# Reading a nanobody interface on 3-dehydroquinate dehydratase

The target is 3-dehydroquinate dehydratase from Lactobacillus, possibly one domain of it: MNCEVRKITFDDGQVRDAFVNKQKSAAEILDYTAKLANSKHMMEWRLDCFENATQMNHVIELANEINENFPDLYLMITFRSQKNGGHTELDSEDAYLNLVKILIEFQLSDAVDIELNHTSDRVEDLIACAHRQNMHVSQSEF

The starting binder is a 112-residue nanobody: EVQLVESGGGLVQAGGSLRLSCVASGITLSSDVLAWYRQPPGNERDWVATIADDDTIYADSVKGRFTVSRDNAKNTLYLQMNSLEPEDTATYYCWDYNSDIWGQGTLVTVSS

This is the structural model for those sequences.
Amino acid sequence: MNCEVRKITFDDGQVRDAFVNKQKSAAEILDYTAKLANSKHMMEWRLDCFENATQMNHVIELANEINENFPDLYLMITFRSQKNGGHTELDSEDAYLNLVKILIEFQLSDAVDIELNHTSDRVEDLIACAHRQNMHVSQSEF
Amino acid sequence: EVQLVESGGGLVQAGGSLRLSCVASGITLSSDVLAWYRQPPGNERDWVATIADDDTIYADSVKGRFTVSRDNAKNTLYLQMNSLEPEDTATYYCWDYNSDIWGQGTLVTVSS
């Protein structure tokens, strides 16, 4: 069984290998995480593939469940916007930025991906907020 | 039409307390993500607190002093502010994630 692995470079220069979780349902996301949680790799959760990705209360609930069941897992959350190849369309650039803001505010993960091709002032604020929360940041260029 | 209306602001001495309210109309707050922000005079709007279902998170500057809550029957978001400091002086805004709508704000002034 081939698992998607990619190398993640954070904006502080750290590099980690990650299993990429693109499952659709909460149960599938948790099952995939359980199969890989004992590896030495981190996990990238591609949130844009989650069937409830636009229902933030469901996103928070699932993130909390991942963190509770797999407390030693190093987790990055990535919402890949549709313009950059993702699987969930949002209504606006502001919707993307607001989604990422909530992920950071609730400290749902150890790391977060932030796409750079959005309104620069808001992107800079998100990066600064993530760093204040001691989250690592993957800055994605497109 | 969707509206959020803040109230409860005023002048208070340092160490005092206030409770802010944000009443929503045209939307139902019960399953939404809601936040309080504040804008100090001459400064940018800063995040204060967010609530999603029973989960709450606070900015470091207000942890232990502020409590966000909601009353679903009244479609109202609250911010209880205790141990107020002059640095808490700001216009306070509520924000609804799903609609991306802001209230008009309520002014809180904390005197030393």

The site lies on target helices and includes nonpolar Met56, Ile60, Leu99, Ile102 and Phe106, polar Asn57, Asn64 and Asn98, and charged Asp94, Lys101 and Glu105. Numbering is sequential along each chain and follows no antibody scheme.

All structures, and all verdicts on whether an edit helps, harms or maintains binding, come from computation rather than measurement. Each candidate edits the baseline, the best binder so far, and is compared with it.

## Candidate 1

Problem: What does Tyr97→Asn in the binder's CDR3 do?

Solution: Predicted affinity falls sharply. The tyrosine packs against target Met56, Asn98, Leu99 and Ile102, whereas the variant cannot be placed with confidence. A small amide probably cannot cover this largely nonpolar patch.

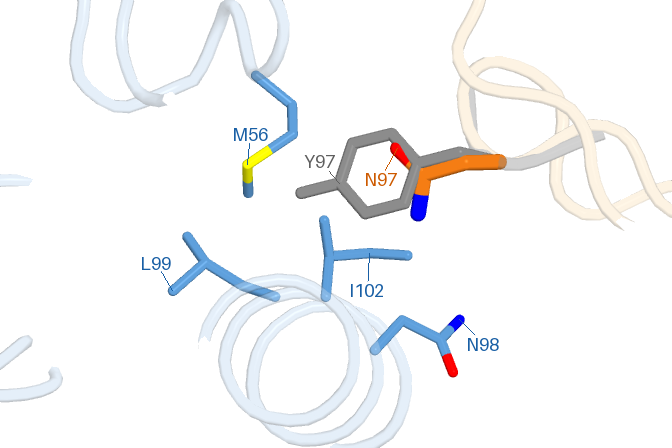
Tyr97→Asn overlaid on the earlier pose beside Met56, Asn98, Leu99 and Ile102, with the old side chain gray, the new orange and target residues blue. In every panel, a dashed line is a polar contact in that particular model; a bond that most other predictions lack is treated as absent in the text.

## Candidate 2

Problem: How does Tyr97→Pro fare at the same position?

Solution: It is a far poorer predicted binder, with no reliable pose. Proline is nonpolar, but it lacks tyrosine's reach and restricts the backbone, which may disturb the loop.

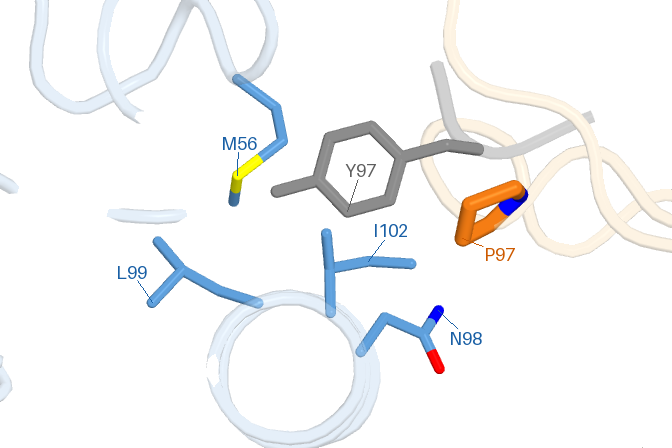
Tyr97→Pro on the earlier pose, near target Met56, Asn98, Leu99 and Ile102.

## Candidate 3

Problem: What follows from Asp53→Gln in CDR2?

Solution: The candidate is inferior by the score. Aspartate only grazes target Asn57, while the longer glutamine packs against it. Added contact need not help, and the contacts leave this loss unexplained.

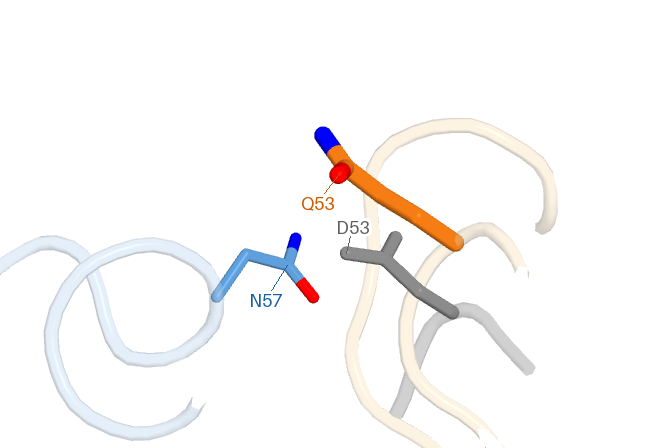
Asp53→Gln beside target Asn57.

## Candidate 4

Problem: What is the effect of Trp95→Asn in CDR3?

Solution: Predicted affinity drops steeply. Tryptophan lies against target Asn98, Lys101 and Ile102, and with asparagine no dependable pose emerges. The broad indole ring likely buries surface that a short polar group cannot.

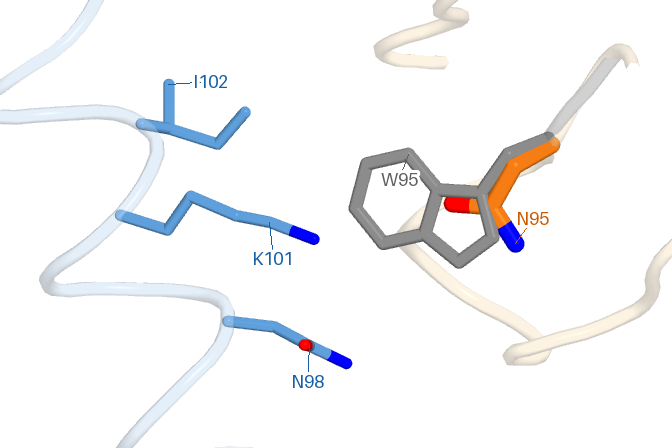
Trp95→Asn on the earlier pose, near target Asn98, Lys101 and Ile102.

## Candidate 5

Problem: How does Ser31→Gln in CDR1 compare?

Solution: Predicted affinity rises, and this becomes the baseline. Serine brushes target Asn57, yet glutamine has no lasting target contact. Elsewhere, binder Ala35 now packs on target Phe106 and binder Trp47 on target Gln107, so the benefit may be indirect.

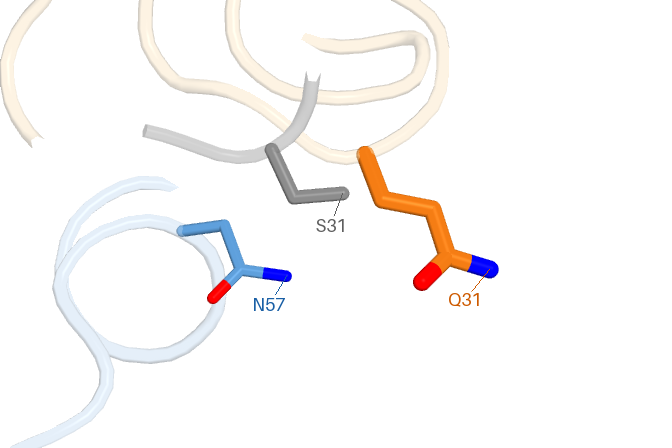
Ser31→Gln with target Asn57.

## Candidate 6

Problem: What happens when Thr50→Ile in CDR2 accompanies Tyr97→Gln in CDR3?

Solution: The pair is far inferior by the score. In this baseline, the threonine rests on target Phe106 and the tyrosine on Met56 and Ile102; the variant has no trustworthy pose. Earlier results make losing tyrosine a plausible cause, but the edits cannot be separated.

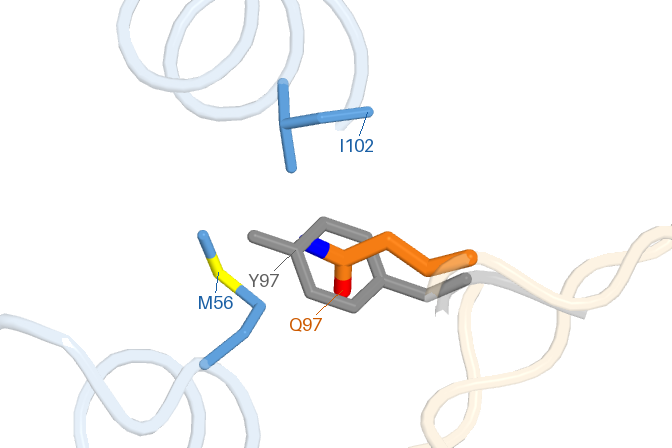
Tyr97→Gln on the earlier pose, near target Met56 and Ile102.

## Candidate 7

Problem: What does Ile57→Ala in CDR2 do?

Solution: It gives a better predicted binder and is carried forward. Alanine still touches target Phe106, but the pose shifts. Binder Tyr37 gains a hydrogen bond to target Lys101, and binder Trp47 and Thr50 gain bonds to Glu105. In exchange, binder Val33 leaves target Asn57 and Ile60, and binder Ala35 leaves Phe106. The smaller side chain may let the nanobody settle where these bonds can form.

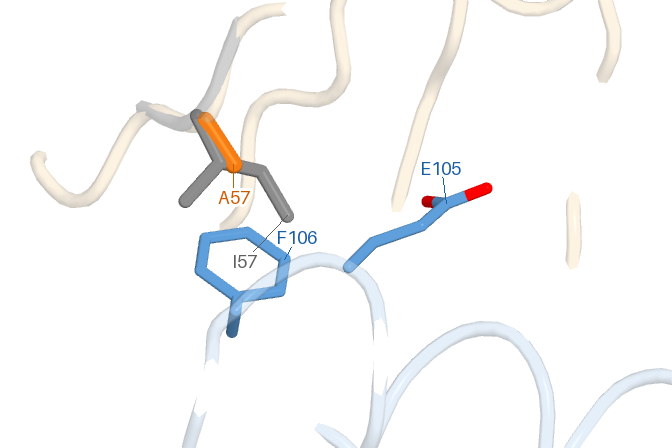
Ile57→Ala near target Glu105 and Phe106, with the old binder overlaid on the new pose.

## Candidate 8

Problem: How does Asp53→Asn in CDR2 fare?

Solution: Predicted affinity is essentially unchanged, so the baseline stays. Where aspartate skims target Asn57, asparagine packs against it and hydrogen-bonds to its backbone. The new bond may merely replace one with water.

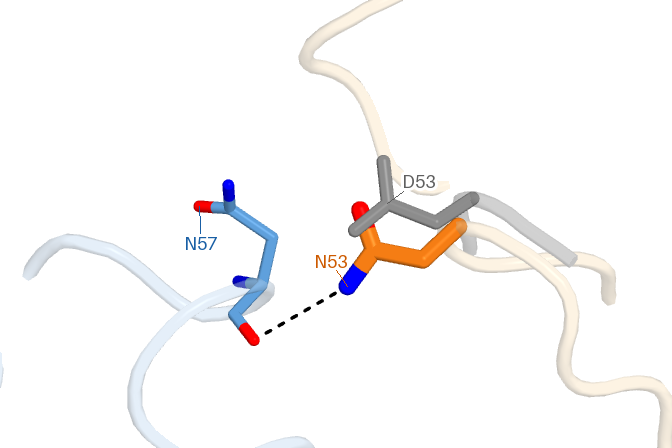
Asp53→Asn beside target Asn57.

## Candidate 9

Problem: What comes of Asp100→Asn in CDR3?

Solution: The score is about level, and the edit is not kept. The amide preserves the hydrogen bond to target Asn98 and removes a negative charge near target Asp94. That repulsion apparently costs little.

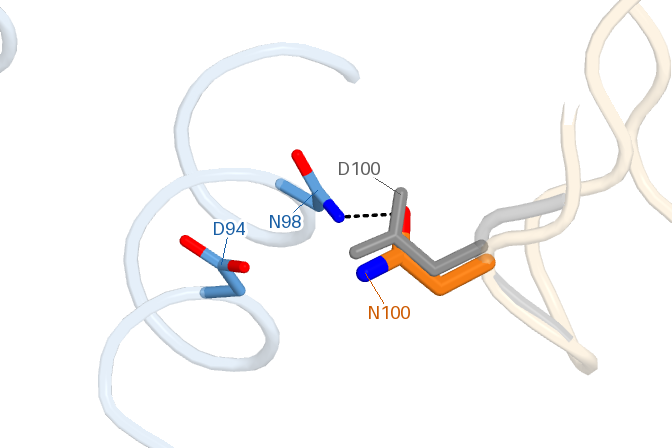
Asp100→Asn with target Asp94 and Asn98.

## Candidate 10

Problem: What does Thr50→Arg in CDR2 do?

Solution: Predicted affinity falls. Arginine keeps threonine's packing on target Phe106 but loses its hydrogen bond to Glu105, despite their opposite charges. The pose moves: binder Trp47 also loses Glu105, and binder Ala52 and Asp55 leave Phe106, while binder Val33 gains packing. Arginine is probably too long for this arrangement.

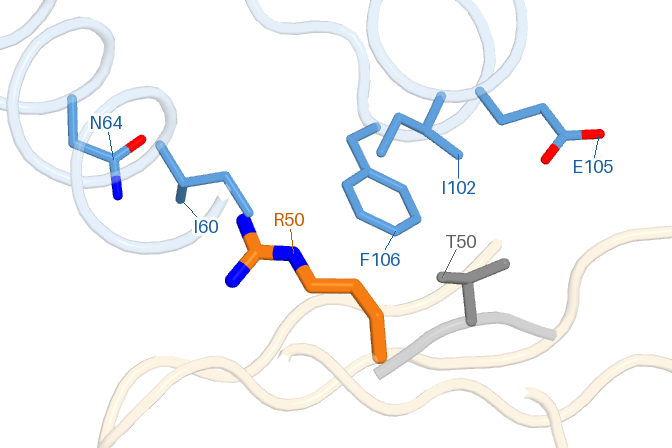
Thr50→Arg among target Ile60, Asn64, Ile102, Glu105 and Phe106.

## Candidate 11

Problem: How does Tyr97→Trp in CDR3 compare?

Solution: This is a much poorer predicted binder. Tyrosine's fit against target Met56, Asn98, Leu99 and Ile102 gives way to an uncertain pose. Aromatic character alone is evidently insufficient, and the larger ring may not fit.

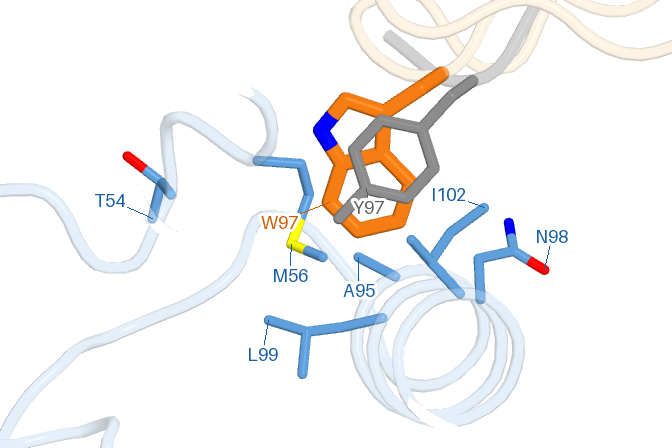
Tyr97→Trp near target Thr54, Met56, Ala95, Asn98, Leu99 and Ile102.

## Candidate 12

Problem: What results from Asp55→Gln in CDR2 together with Asp100→Asn in CDR3?

Solution: Predicted affinity holds roughly steady, and neither edit is retained. Gln55 keeps aspartate's hydrogen bond to target Asn64 and its packing on Phe106, while Asn100 still bonds to Asn98. Binder Asp53 adds a bond to target Asn57. Neither removed charge seems essential to these contacts.

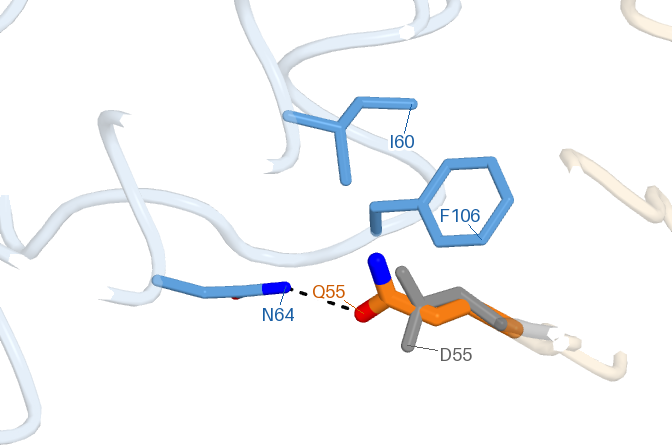
Asp55→Gln with target Ile60, Asn64 and Phe106.

## Candidate 13

Problem: What is the effect of Tyr97→Asp in CDR3?

Solution: Predicted affinity falls a long way. No confident placement is found, and a short, charged carboxylate is likely a poor substitute for a ring lying against target Met56, Leu99 and Ile102.

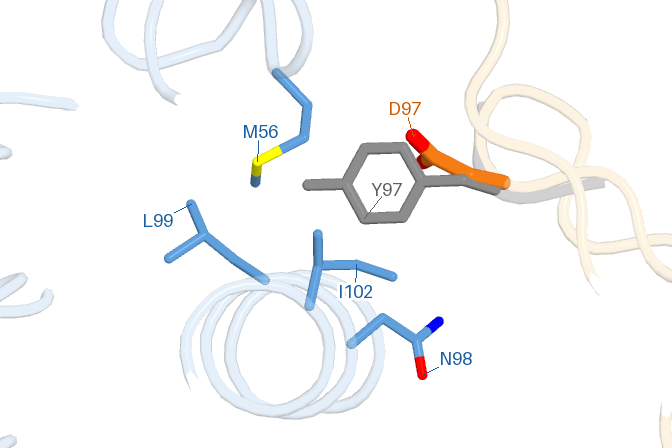
Tyr97→Asp on the earlier pose, near target Met56, Asn98, Leu99 and Ile102.

## Candidate 14

Problem: How does Tyr97→Phe in CDR3 fare?

Solution: It is far inferior by the score, although phenylalanine packs on the same target residues as tyrosine. Binder Ala52 loses target Phe106, while binder Asp53 gains a hydrogen bond to target Asn57 and binder Asp55 reaches Ile60. The result implicates the missing hydroxyl, but no hydrogen bond is seen for that group, so the contacts do not explain so large a loss.

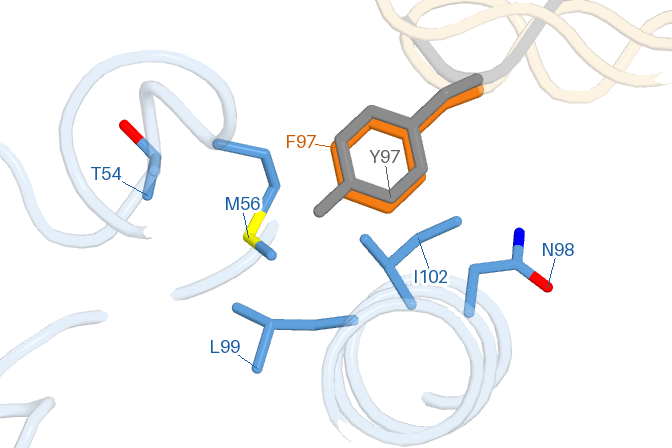
Tyr97→Phe near target Thr54, Met56, Asn98, Leu99 and Ile102.

## Candidate 15

Problem: What happens with Asp53→Gly and Ala57→Ile, both in CDR2?

Solution: The result is a poorer predicted binder. Glycine gives up a faint contact with target Asn57, and isoleucine stays on Phe106. The pose shifts, restoring the earlier packing of binder Val33 and Ala35 and breaking the bonds from Tyr37, Trp47 and Thr50 to target Lys101 and Glu105. This mirrors candidate 7 and points toward isoleucine, though glycine may contribute.

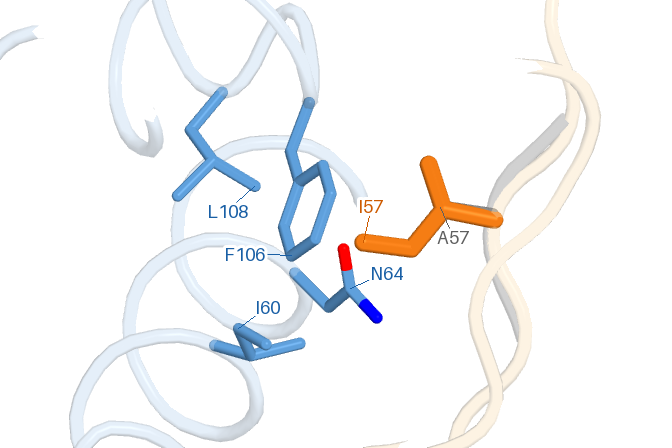
Ala57→Ile near target Ile60, Asn64, Phe106 and Leu108, with the old binder overlaid on the new pose.

## Candidate 16

Problem: What follows from Asp55→Arg in CDR2 with Ser99→Asn in CDR3?

Solution: The pair is superior by the score and becomes the baseline. Arg55 packs on target Asn64, giving up aspartate's hydrogen bond there and its contact with Phe106. Binder residue 99 has no stable target contact before or after, and binder Gln31 gains a backbone hydrogen bond to target Asn57. Positive charge may suit a surface carrying target Glu61, but no salt bridge is seen, and neither edit can be credited alone.

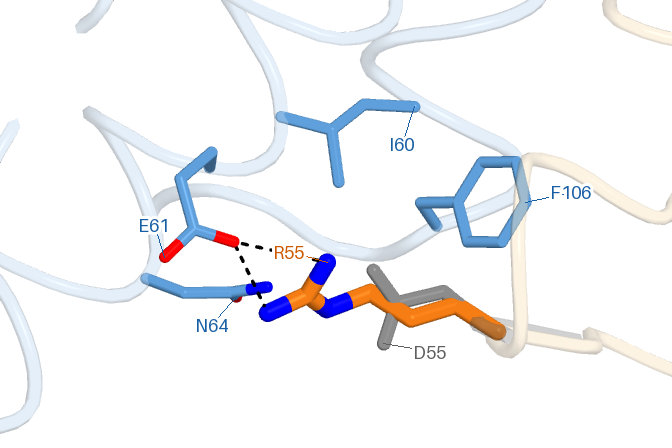
Asp55→Arg among target Ile60, Glu61, Asn64 and Phe106.

## Candidate 17

Problem: What does Tyr97→Asp in CDR3 do on this baseline?

Solution: Predicted affinity falls. In a shifted pose, aspartate packs on target Gln55 and Met56 and hydrogen-bonds to the backbone of Met56 and Asn57, abandoning tyrosine's contacts with Asn98, Leu99 and Ile102. Binder Tyr37 and Gln31 lose their hydrogen bonds, and binder Asp46 approaches the like-charged target Asp94. The new contacts apparently cannot repay these costs.

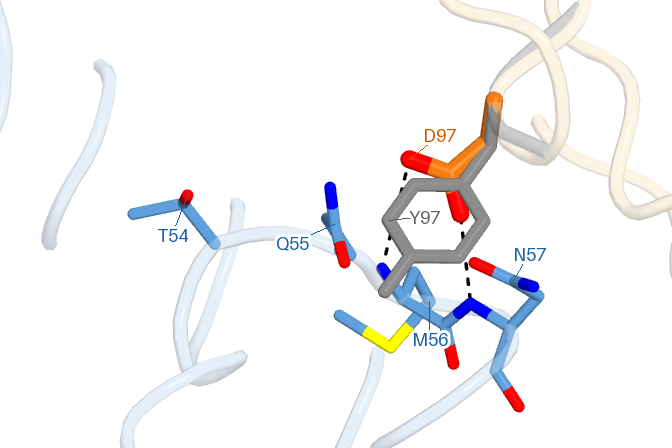
Tyr97→Asp near target Thr54, Gln55, Met56 and Asn57, with the old binder overlaid on the new pose.

## Candidate 18

Problem: How does Gln31→Asp in CDR1 compare?

Solution: It is a comparable predicted binder, so glutamine stays. Both residues hydrogen-bond to target Asn57 through their own backbone, which may explain why the side chain matters little here.

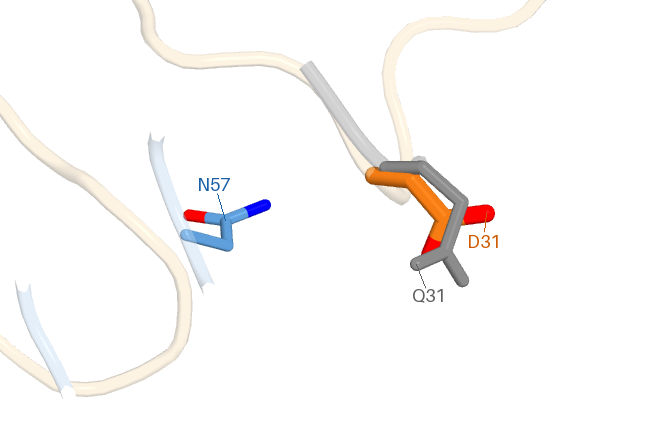
Gln31→Asp beside target Asn57.

## What this target wants from a binder

The best design is candidate 16, carrying Ser31→Gln, Asp55→Arg, Ile57→Ala and Ser99→Asn. It has a confidently modelled interface and is a far better predicted binder than the start.

Its sequence is: EVQLVESGGGLVQAGGSLRLSCVASGITLSQDVLAWYRQPPGNERDWVATIADDRTAYADSVKGRFTVSRDNAKNTLYLQMNSLEPEDTATYYCWDYNNDIWGQGTLVTVSS

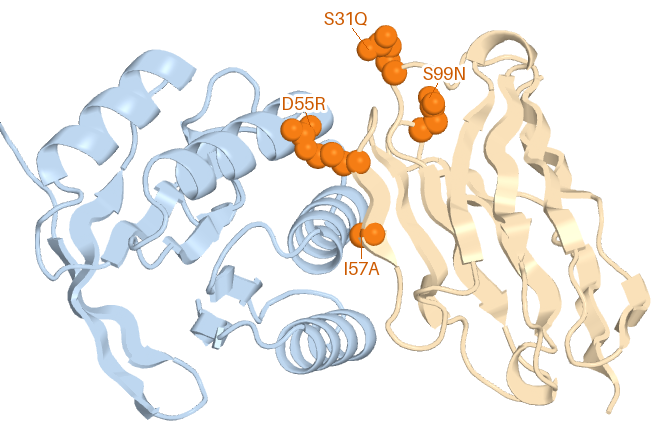
The final complex, with the target pale blue, the binder pale orange and side chains that differ from the start as orange spheres.

The predictions favor two CDR3 aromatics: Tyr97 against target Met56, Asn98, Leu99 and Ile102, and Trp95 against Asn98 and Ile102. Every replacement tried for Tyr97 lowers predicted affinity, even phenylalanine, as does asparagine at 95.

They also favor hydrogen bonds from binder Tyr37 to target Lys101 and Glu105, and from binder Trp47 and Thr50 to Glu105. Around target Phe106, the preferred binder side chains are small: Thr50, Ala52 and Ala57. Arginine at 50 and isoleucine at 57 accompany shifted poses with fewer of those bonds and are best avoided.

The remaining tested positions allow more freedom. Binder position 31 accepts glutamine or aspartate, 100 accepts aspartate or asparagine, and 53 accepts aspartate or asparagine but disfavors glutamine. Arg55 and Asn99 are supported only as a pair. Overall, the predictions favor preserving the aromatic packing and the bonds to Lys101 and Glu105 over adding isolated polar contacts.